# Side-chain replacements in an antibody Fv directed at O74797

A surface that mixes charged, polar and hydrophobic side chains across strands and loops poses a chemical problem: a binder must cover the nonpolar groups while compensating the polar ones for the water they lose. The protein with UniProt accession O74797 presented such a site to an antibody Fv. Every structure and binding outcome described here was computed, not measured.

Target sequence: MGKFALNLNAELTGVKNLAPKDEESFYYAFKVQCSGCREIHDNAIEISRSETHSIPGSKGEANLIWTCKNCRKTCSFVIEGPFSPYNDSQETKKVLVLECRGCELVEFIPQGEWIANGAESNTLFDEIVLEDDWYDYDENASSEVSITNLEWSISKA

Starting Fv: VH: QLQLQESGPGLVKPSETLTLTCTVSGGSISSSSYYWVWIRQPPGKGLEWIGSIYYSGRTYYNPSLKSRVTVSVDTSKNQFSLKLNSVAATDTALYYCARHVGYQYTGESYFDYWGQGTLVTVSS VL: QSALTQPASVSGSPGQSITISCTGTSSDVGRYNYVSWYQQHPGKAPELMIYDVSNRPSGVSDRFSGSKSGNTASLTISGLQAEDEADYYCSSYAGSYTWVFGGGTKLTVL

Co-folded model of the target and the binder:
């Protein structure tokens, strides 16, 4: 019932296929709001497709089971597919879908390492950090590359 | 109540493999709420997290040690183990096993039960 | 490699208050509110004193309190007693189910 889309708009210069490094085991960080008590928690939760946890009192599984510290309501989070590599510079695109029960996603935090390729050279960049603008040099293309003006947004799907 | 006890050799030669076992009593290692953890303390120095294991076998390792460390669990014996390959003098330490309360079920995070520790000396 | 920085030693007199600092980075202490503090008496295993920055587990004296600002967490012990003489360690979550510890602080009660 609570499906959320993560959207990205970024300016790509000289790179393509922006995605998390080792996507299946990547930990996506979100700030959340409990649907029961409406508390917005200071600690971001971390969700990975590589994590499988049994939902208490159910045969279902989730990528994360998390309990609200304020009201003790249990939340579950399921990633519904891999991150879609981002290519459409300066266009807003849906890159990830999550199903959330008991909590709502309110903010994405782009921690961790990201990967991209040189747009024409296919030079591998696999230590990209996106918490600020990223700049580098593509030796095989003899040109500067960048990922700038990142705008992450969350919408109901 | 819940108790953890480390066991293994006190002396290991350089380049060999250190193997330690932690026996859990007074509670079950097969719990969805906890992670089982190895932490070490070199003489006169601070604590260092080595790695953790969930009862299903899922492991997490300190990046600085990941290439040399293996943590495993044997739920039928209520035990979990540490294997550290290619040891050197810098691996001399007091080794603890501990239980971690994972935030994914409680919203809290801490190491609540510790073993007594076992000293491992790496010397020829 | 990412040890949290603590002072090597702190001292105080009985009845005074002292504070032990734990400085990390924007990737651990500055990012997460999963900081905990452990007391270790000689020859004993560490014992939990504070978790999630400022929470006391049941049975821990209210003389112990924790706080955080930016990349630095603090443990404050008020009304110092002789039994508080011990080593104190901080710990922080560092993302992706990894943990870092501080180098420890020896508290001496004069």
């Amino acid at each position: 019932m609570g499906k959320f889309a993560l959207n990205l708009n970024a300016e790509l210069t000289g790179v393509k296929n922006l995605a998390p490094k080792d996507e299946e085991s990547f930990y996506y960080a979100f700030k959340v709001q409990c649907s029961g008590c409406r508390e917005i928690h200071d600690n971001a939760i971390e969700i990975s497709r590589s994590e499988t946890h049994s939902i208490p009192g159910s045969k279902g599984e989730a990528n994360l089971i998390w309990t609200c510290k304020n009201c003790r309501k249990t939340c579950s989070f399921v990633i519904e597919g891999p991150f879609s590599p981002y290519n459409d510079s300066q266009e807003t695109k849906k890159v990830l879908v999550l199903e959330c029960r008991g909590c709502e996603l309110v903010e994405f935090i782009p921690q961790g390492e990201w990967i991209a390729n040189g747009a024409e050279s296919n030079t591998l960049f696999d230590e990209i950090v996106l918490e600020d603008d990223w700049y580098d040099y593509d030796e095989n293309a003899s040109s500067e590359v960048s990922i700038t003006n990142l705008e992450w947004s969350i919408s109901k799907a | 109540q819940l108790q953890l006890q480390e066991s293994g050799p006190g002396l290991v030669k350089p380049s060999e493999t250190l193997t330690l076992t932690c026996t859990v009593s007074g509670g079950s290692i097969s719990s969805s709420s906890y992670y089982w953890v190895w932490i070490r303390q070199p003489p006169g120095k601070g604590l260092e997290w080595i790695g953790s294991i969930y009862y299903s076998g899922r492991t997490y390792y300190n990046p600085s040690l990941k290439s040399r460390v293996t943590v495993s669990v044997d739920t039928s014996k209520n035990q979990f183990s540490l294997k550290l390959n290619s040891v050197a003098a810098t691996d001399t330490a007091l080794y603890y096993c501990a239980r971690h309360v994972g935030y994914q079920y409680t919203g809290e995070s801490y190491f609540d039960y510790w073993g007594q520790g076992t000293l491992v000396t790496v010397s020829s | 490699q990412s040890a949290l920085t603590q002072p090597a030693s702190v001292s105080g007199s009985p009845g005074q208050s002292i504070t032990i600092s734990c400085t990390g980075t924007s990737s651990d202490v500055g990012r997460y509110n999963y900081v905990s503090w452990y007391q270790q008496h000689p020859g004993k295993a560490p014992e939990l004193m504070i978790y999630d920055v400022s929470n006391r587990p049941s049975g821990v004296s209210d003389r112990f309190s924790g706080s955080k600002s930016g990349n630095t967490a603090s443990l404050t012990i008020s009304g110092l007693q002789a039994e508080d003489e011990a080593d104190y360690y901080c710990s922080s979550y560092a993302g992706s189910y990894t943990w870092v510890f501080g180098g420890g602080t020896k508290l001496t009660v004069l």

Binder residues are labelled HC (heavy chain) or LC (light chain) and numbered sequentially along each chain. A script made each mutant from the incumbent, the best design at that point. The starting Fv could not be placed on the target with confidence.

## HC H100G/V101R/E108D

In terms of predicted binding, HC H100G/V101R/E108D probably made the binder inferior to the incumbent. These CDR-H3 replacements removed a ring, added a positive charge and shortened an acid. Neither design had a dependable pose, so contacts could not explain the result, and the starting Fv was kept.

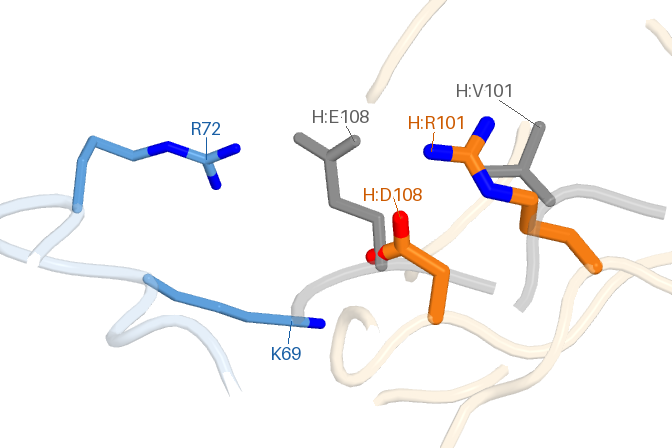
HC E108D and V101R are shown near target K69 and R72, with old side chains gray, new ones orange and target residues blue. The close-ups each come from a single predicted structure, whose polar contacts are dashed; the text counts only contacts that most of the models share.

## HC V37G/E108K

The pair HC V37G/E108K probably underperformed the incumbent in the calculations and was dropped. It removed a branched side chain from CDR-H1 and reversed a charge in CDR-H3. The binder's placement remained uncertain, leaving the cause open.

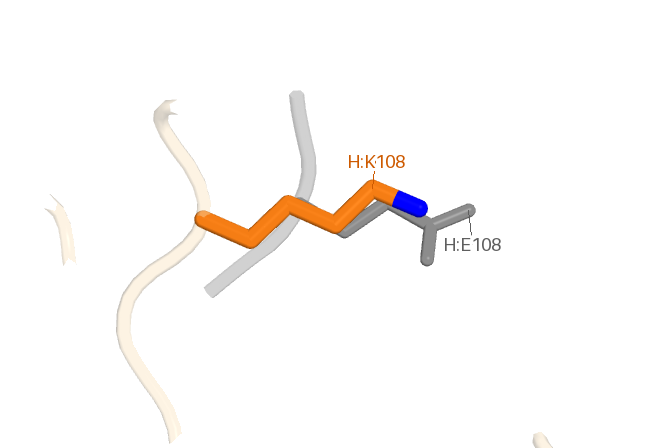
HC E108K is shown with the old binder laid onto the new pose and no target residue close enough to draw.

## HC E108K with LC S96N/Y97F

Combining HC E108K with LC S96N/Y97F gave a probable loss of predicted affinity. Alongside the same charge reversal, CDR-L3 exchanged a hydroxyl for an amide and lost a phenolic hydroxyl. No reliable complex emerged to interpret, and the starting Fv stayed in place.

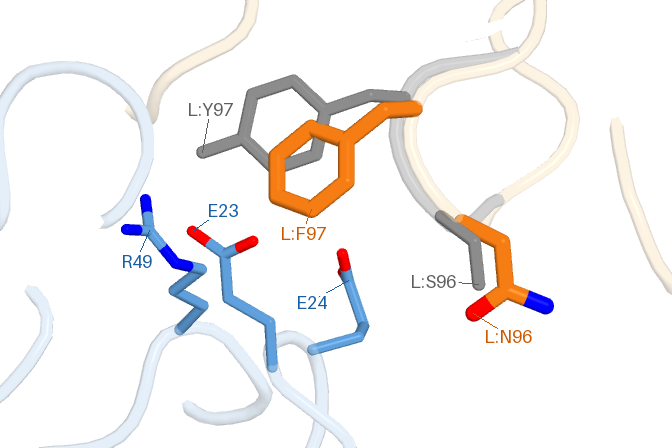
LC Y97F and S96N are shown near target E23, E24 and R49, with the old binder laid onto the new pose.

## HC Y105W

For binding the target, HC Y105W was predicted to make the binder superior to the incumbent, and it was carried forward. The Fv now adopted a credible pose, yet the new CDR-H3 tryptophan made no persistent contact with the target. The larger ring may have influenced the loop's shape, but direct contacts did not explain the gain.

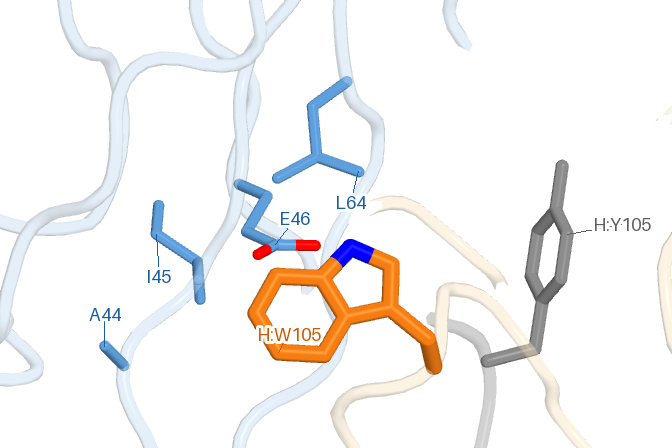
HC Y105W is shown near target A44, I45, E46 and L64, with the old binder superimposed on the new pose.

## HC Q104Y/W105H with LC Y93L

The set HC Q104Y/W105H with LC Y93L fell far below the incumbent in modelled binding and was rejected. Beforehand, HC Q104 had rested against target L64, while LC Y93 in CDR-L3 had lain against target E46 and hydrogen-bonded to it. The mutant lost its defined pose. Leucine could not donate that hydrogen bond, a plausible cost, although neither CDR-H3 replacement could be excluded as a cause.

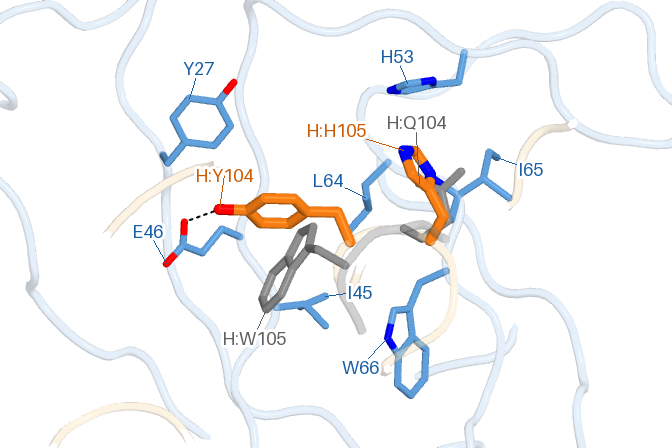
HC Q104Y and W105H are shown with target residues including H53, L64, I65 and W66.

## HC E108D with LC R56K/S96R

The mutant HC E108D with LC R56K/S96R showed a large gain in predicted affinity and became the incumbent. HC E108 had lacked a stable partner, whereas the shorter aspartate formed a salt bridge with target K69, suggesting a better placed carboxylate.

LC R96 preserved the serine's contact with target Y27 and its backbone hydrogen bond to target E46. LC position 56 in CDR-L2 stayed unengaged, and HC Y54 lost contact with target H53. The salt bridge was the most evident explanation, but it was not isolated, and HC E108D had brought no apparent benefit among the first mutant's replacements.

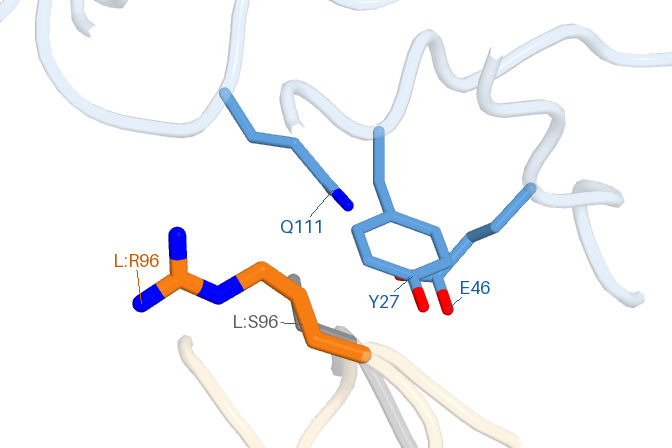
LC S96R is shown with target Y27, E46 and Q111.

## HC W105L with LC Y32K/Y34L/R96H

As a ligand for the target, the mutant HC W105L with LC Y32K/Y34L/R96H was predicted to be far inferior, and it was discarded. In the incumbent, HC W105 had come to lie against target H53 and I65, with a backbone hydrogen bond to T67. In CDR-L1, LC Y32 had hydrogen-bonded to target E46 and Q111, and LC Y34 had contacted target N43. Replacing these aromatics and LC R96 together left no trustworthy pose, perhaps because several supports were disturbed at once.

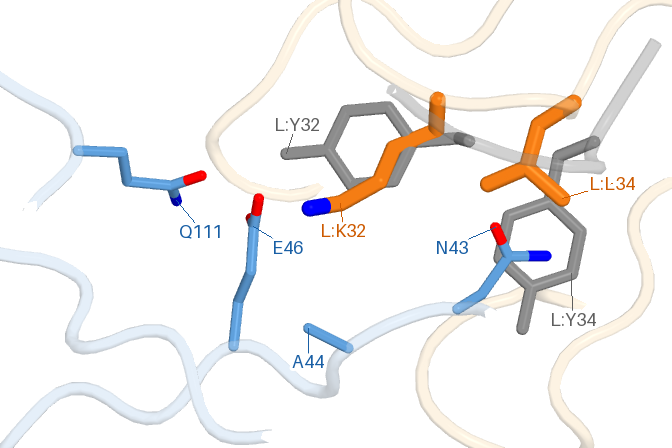
LC Y32K and Y34L are shown with target N43, A44, E46 and Q111.

## HC H100Y/V101Y/Y103W/W105F with LC S27K

The set HC H100Y/V101Y/Y103W/W105F with LC S27K outperformed the incumbent in predicted binding and was adopted. HC Y103 had only grazed target E46, but tryptophan spread across target I45, E46, L64 and W66. A broad indole suits such a largely hydrophobic strand surface and may have driven the gain, though it was not tested alone.

HC F105 kept the backbone hydrogen bond to target T67 while giving up the packing against H53 and I65. HC positions 100 and 101 and LC position 27 had no lasting target contact before or after.

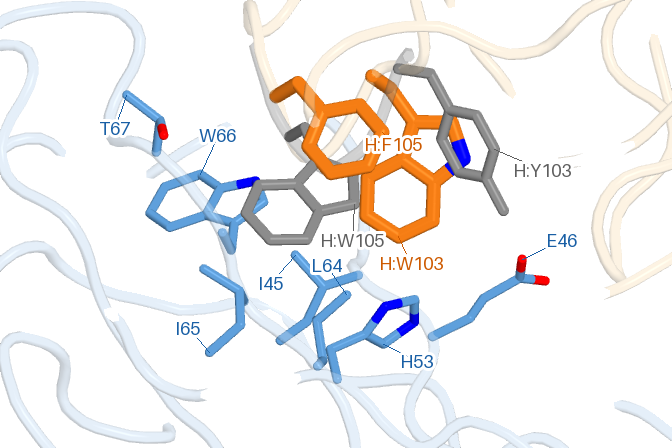
HC Y103W and W105F are shown with target I45, E46, H53, L64, I65, W66 and T67.

## LC R96W

LC R96W alone caused a large loss of predicted affinity, so arginine was retained. Locally, tryptophan kept the contacts with target Y27 and E46 and added F26. Elsewhere, HC R58, Y101 and W103 gained contacts with target E51, R72 and A44, respectively.

However, HC W103 left target L64 and W66, and HC Q104 lost its main-chain hydrogen bond with target T67. The bulky ring apparently shifted the interface, and the new contacts seemed worth less than those CDR-H3 surrendered.

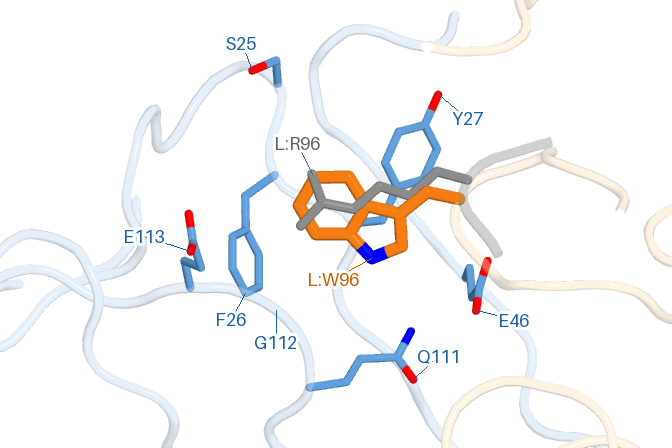
LC R96W is shown with target residues including F26, Y27, E46 and Q111.

## HC W103D/T106D

In modelled binding, HC W103D/T106D left the binder far inferior to the incumbent and was not kept. HC W103 had covered the hydrophobic patch, and HC T106 had made a backbone hydrogen bond to target R72. The mutant could no longer be placed reliably. Aspartate offers little nonpolar surface and is costly to bury, which made HC position 103 the likelier cause, although the replacements were not separated.

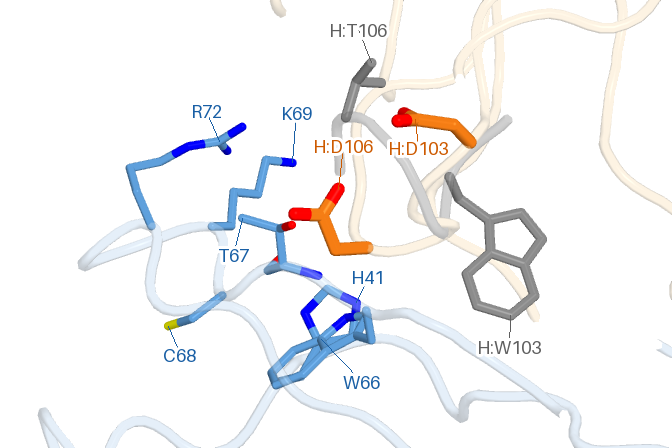
HC T106D and W103D are shown near target residues including W66, T67, K69 and R72, with the old binder laid onto the new pose.

## HC Y101I with LC N55E

The pair HC Y101I and LC N55E surpassed the incumbent in computed binding and succeeded it. Neither residue at HC position 101 engaged the target consistently. In CDR-L2, LC N55 had brushed target K69, but glutamate formed no stable contact despite its complementary charge. The contacts therefore left this improvement unexplained.

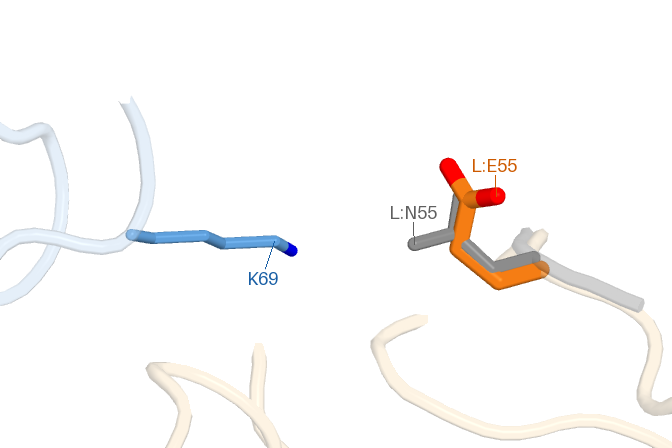
LC N55E is shown with target K69.

## LC R31S/Y34L/Y97S

The mutant LC R31S/Y34L/Y97S suffered a large drop in predicted affinity and was set aside. In CDR-L1, LC R31 had formed a salt bridge with target E131 and had both packed against and hydrogen-bonded to Q111, none of which serine reproduced. LC S97 lost the tyrosine's contact with target Y27 and only skimmed E46 and E51, whereas LC L34 still met target N43.

HC W103 also traded target I45 and E46 for N43, and HC R58 exchanged its hydrogen bond to target Y27 for new contacts at S50 and E51. The shortened light-chain residues may thus have unsettled both chains.

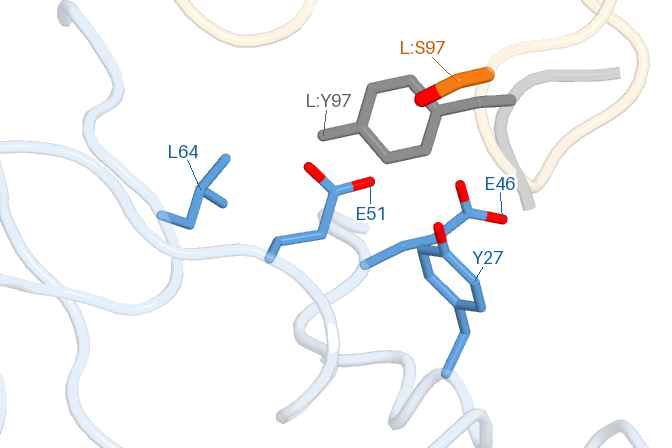
LC Y97S is shown with target Y27, E46, E51 and L64.

## HC R58Q/W103M/F105M

With respect to target binding, HC R58Q/W103M/F105M was expected to make the binder far inferior, and the incumbent stood. In CDR-H2, HC R58 had hydrogen-bonded to target Y27 and S50 and formed a salt bridge with E51. Neutral glutamine hydrogen-bonded to E51 and the S50 backbone but could not pair charges. HC M103 retained only a marginal contact with target W66.

HC M105 packed against target I65, and the backbone hydrogen bond at this position moved from target R72 to T67. HC Q104 gained contacts with target H53 and LC K27 paired with target E131, while LC R31 lost its hydrogen bond to target Q111. The additions seemingly could not offset losing the indole and the arginine together.

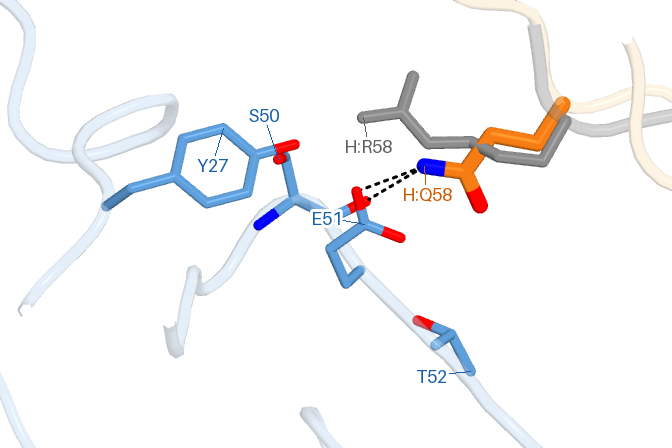
HC R58Q is shown with target Y27, S50, E51 and T52.

## HC I101L with LC E55N/T98N

The set HC I101L with LC E55N/T98N slightly outperformed the incumbent in predicted binding and was accepted. The restored LC N55 again lightly touched target K69, while HC position 101 and LC position 98 in CDR-L3 remained without firm partners. The contacts offered no clear reason for the small gain.

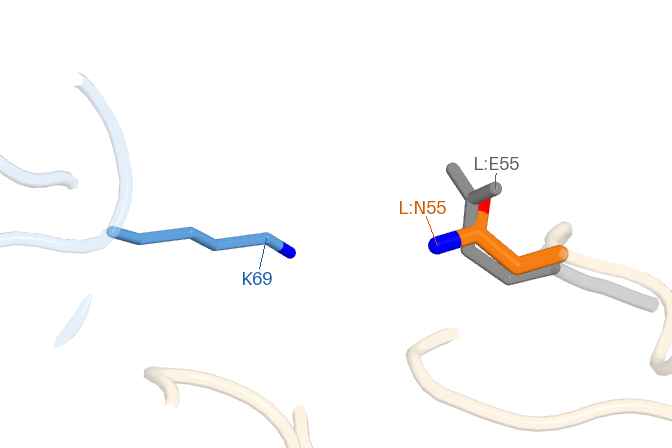
LC E55N is shown with target K69.

## The resulting design

This last mutant was the best overall, with predicted binding far better than that of the starting Fv. It carried HC H100Y/V101L/Y103W/Y105F/E108D and LC S27K/R56K/S96R/T98N, and its interface was modelled with confidence.

Final Fv: VH: QLQLQESGPGLVKPSETLTLTCTVSGGSISSSSYYWVWIRQPPGKGLEWIGSIYYSGRTYYNPSLKSRVTVSVDTSKNQFSLKLNSVAATDTALYYCARYLGWQFTGDSYFDYWGQGTLVTVSS VL: QSALTQPASVSGSPGQSITISCTGTSKDVGRYNYVSWYQQHPGKAPELMIYDVSNKPSGVSDRFSGSKSGNTASLTISGLQAEDEADYYCSSYAGRYNWVFGGGTKLTVL

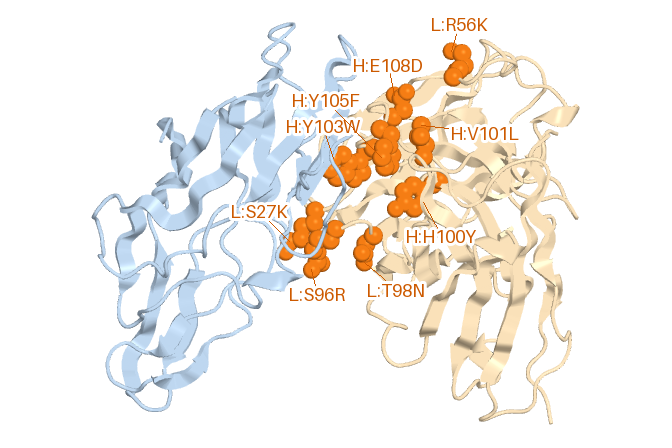
The whole final complex is shown with the target pale blue, the binder pale orange and side chains that differ from the start as orange spheres.

## What the predictions favored

The predictions favored a large aromatic at HC 103, with tryptophan covering target I45, E46, L64 and W66. Beside it, HC Q104 and T106 made backbone hydrogen bonds to target T67 and R72. Complementary charges surrounded this core: HC D108 and LC D52 met target K69, HC R58 met target E51, and LC R31 met target E131. Tyrosines supplied hydrogen bonds or packing, with LC Y32 and Y93 at target E46, HC Y60 at target E51, LC Y34 at target N43 and LC Y97 at target Y27.

The models preferred arginine to tryptophan at LC 96. On the less direct evidence of combined replacements, they also argued against an acidic or flexible residue at HC 103, and against removing the charge-paired arginines or the light-chain tyrosines at the interface. Added contacts were disfavored where they came at the expense of CDR-H3 packing on the hydrophobic strands.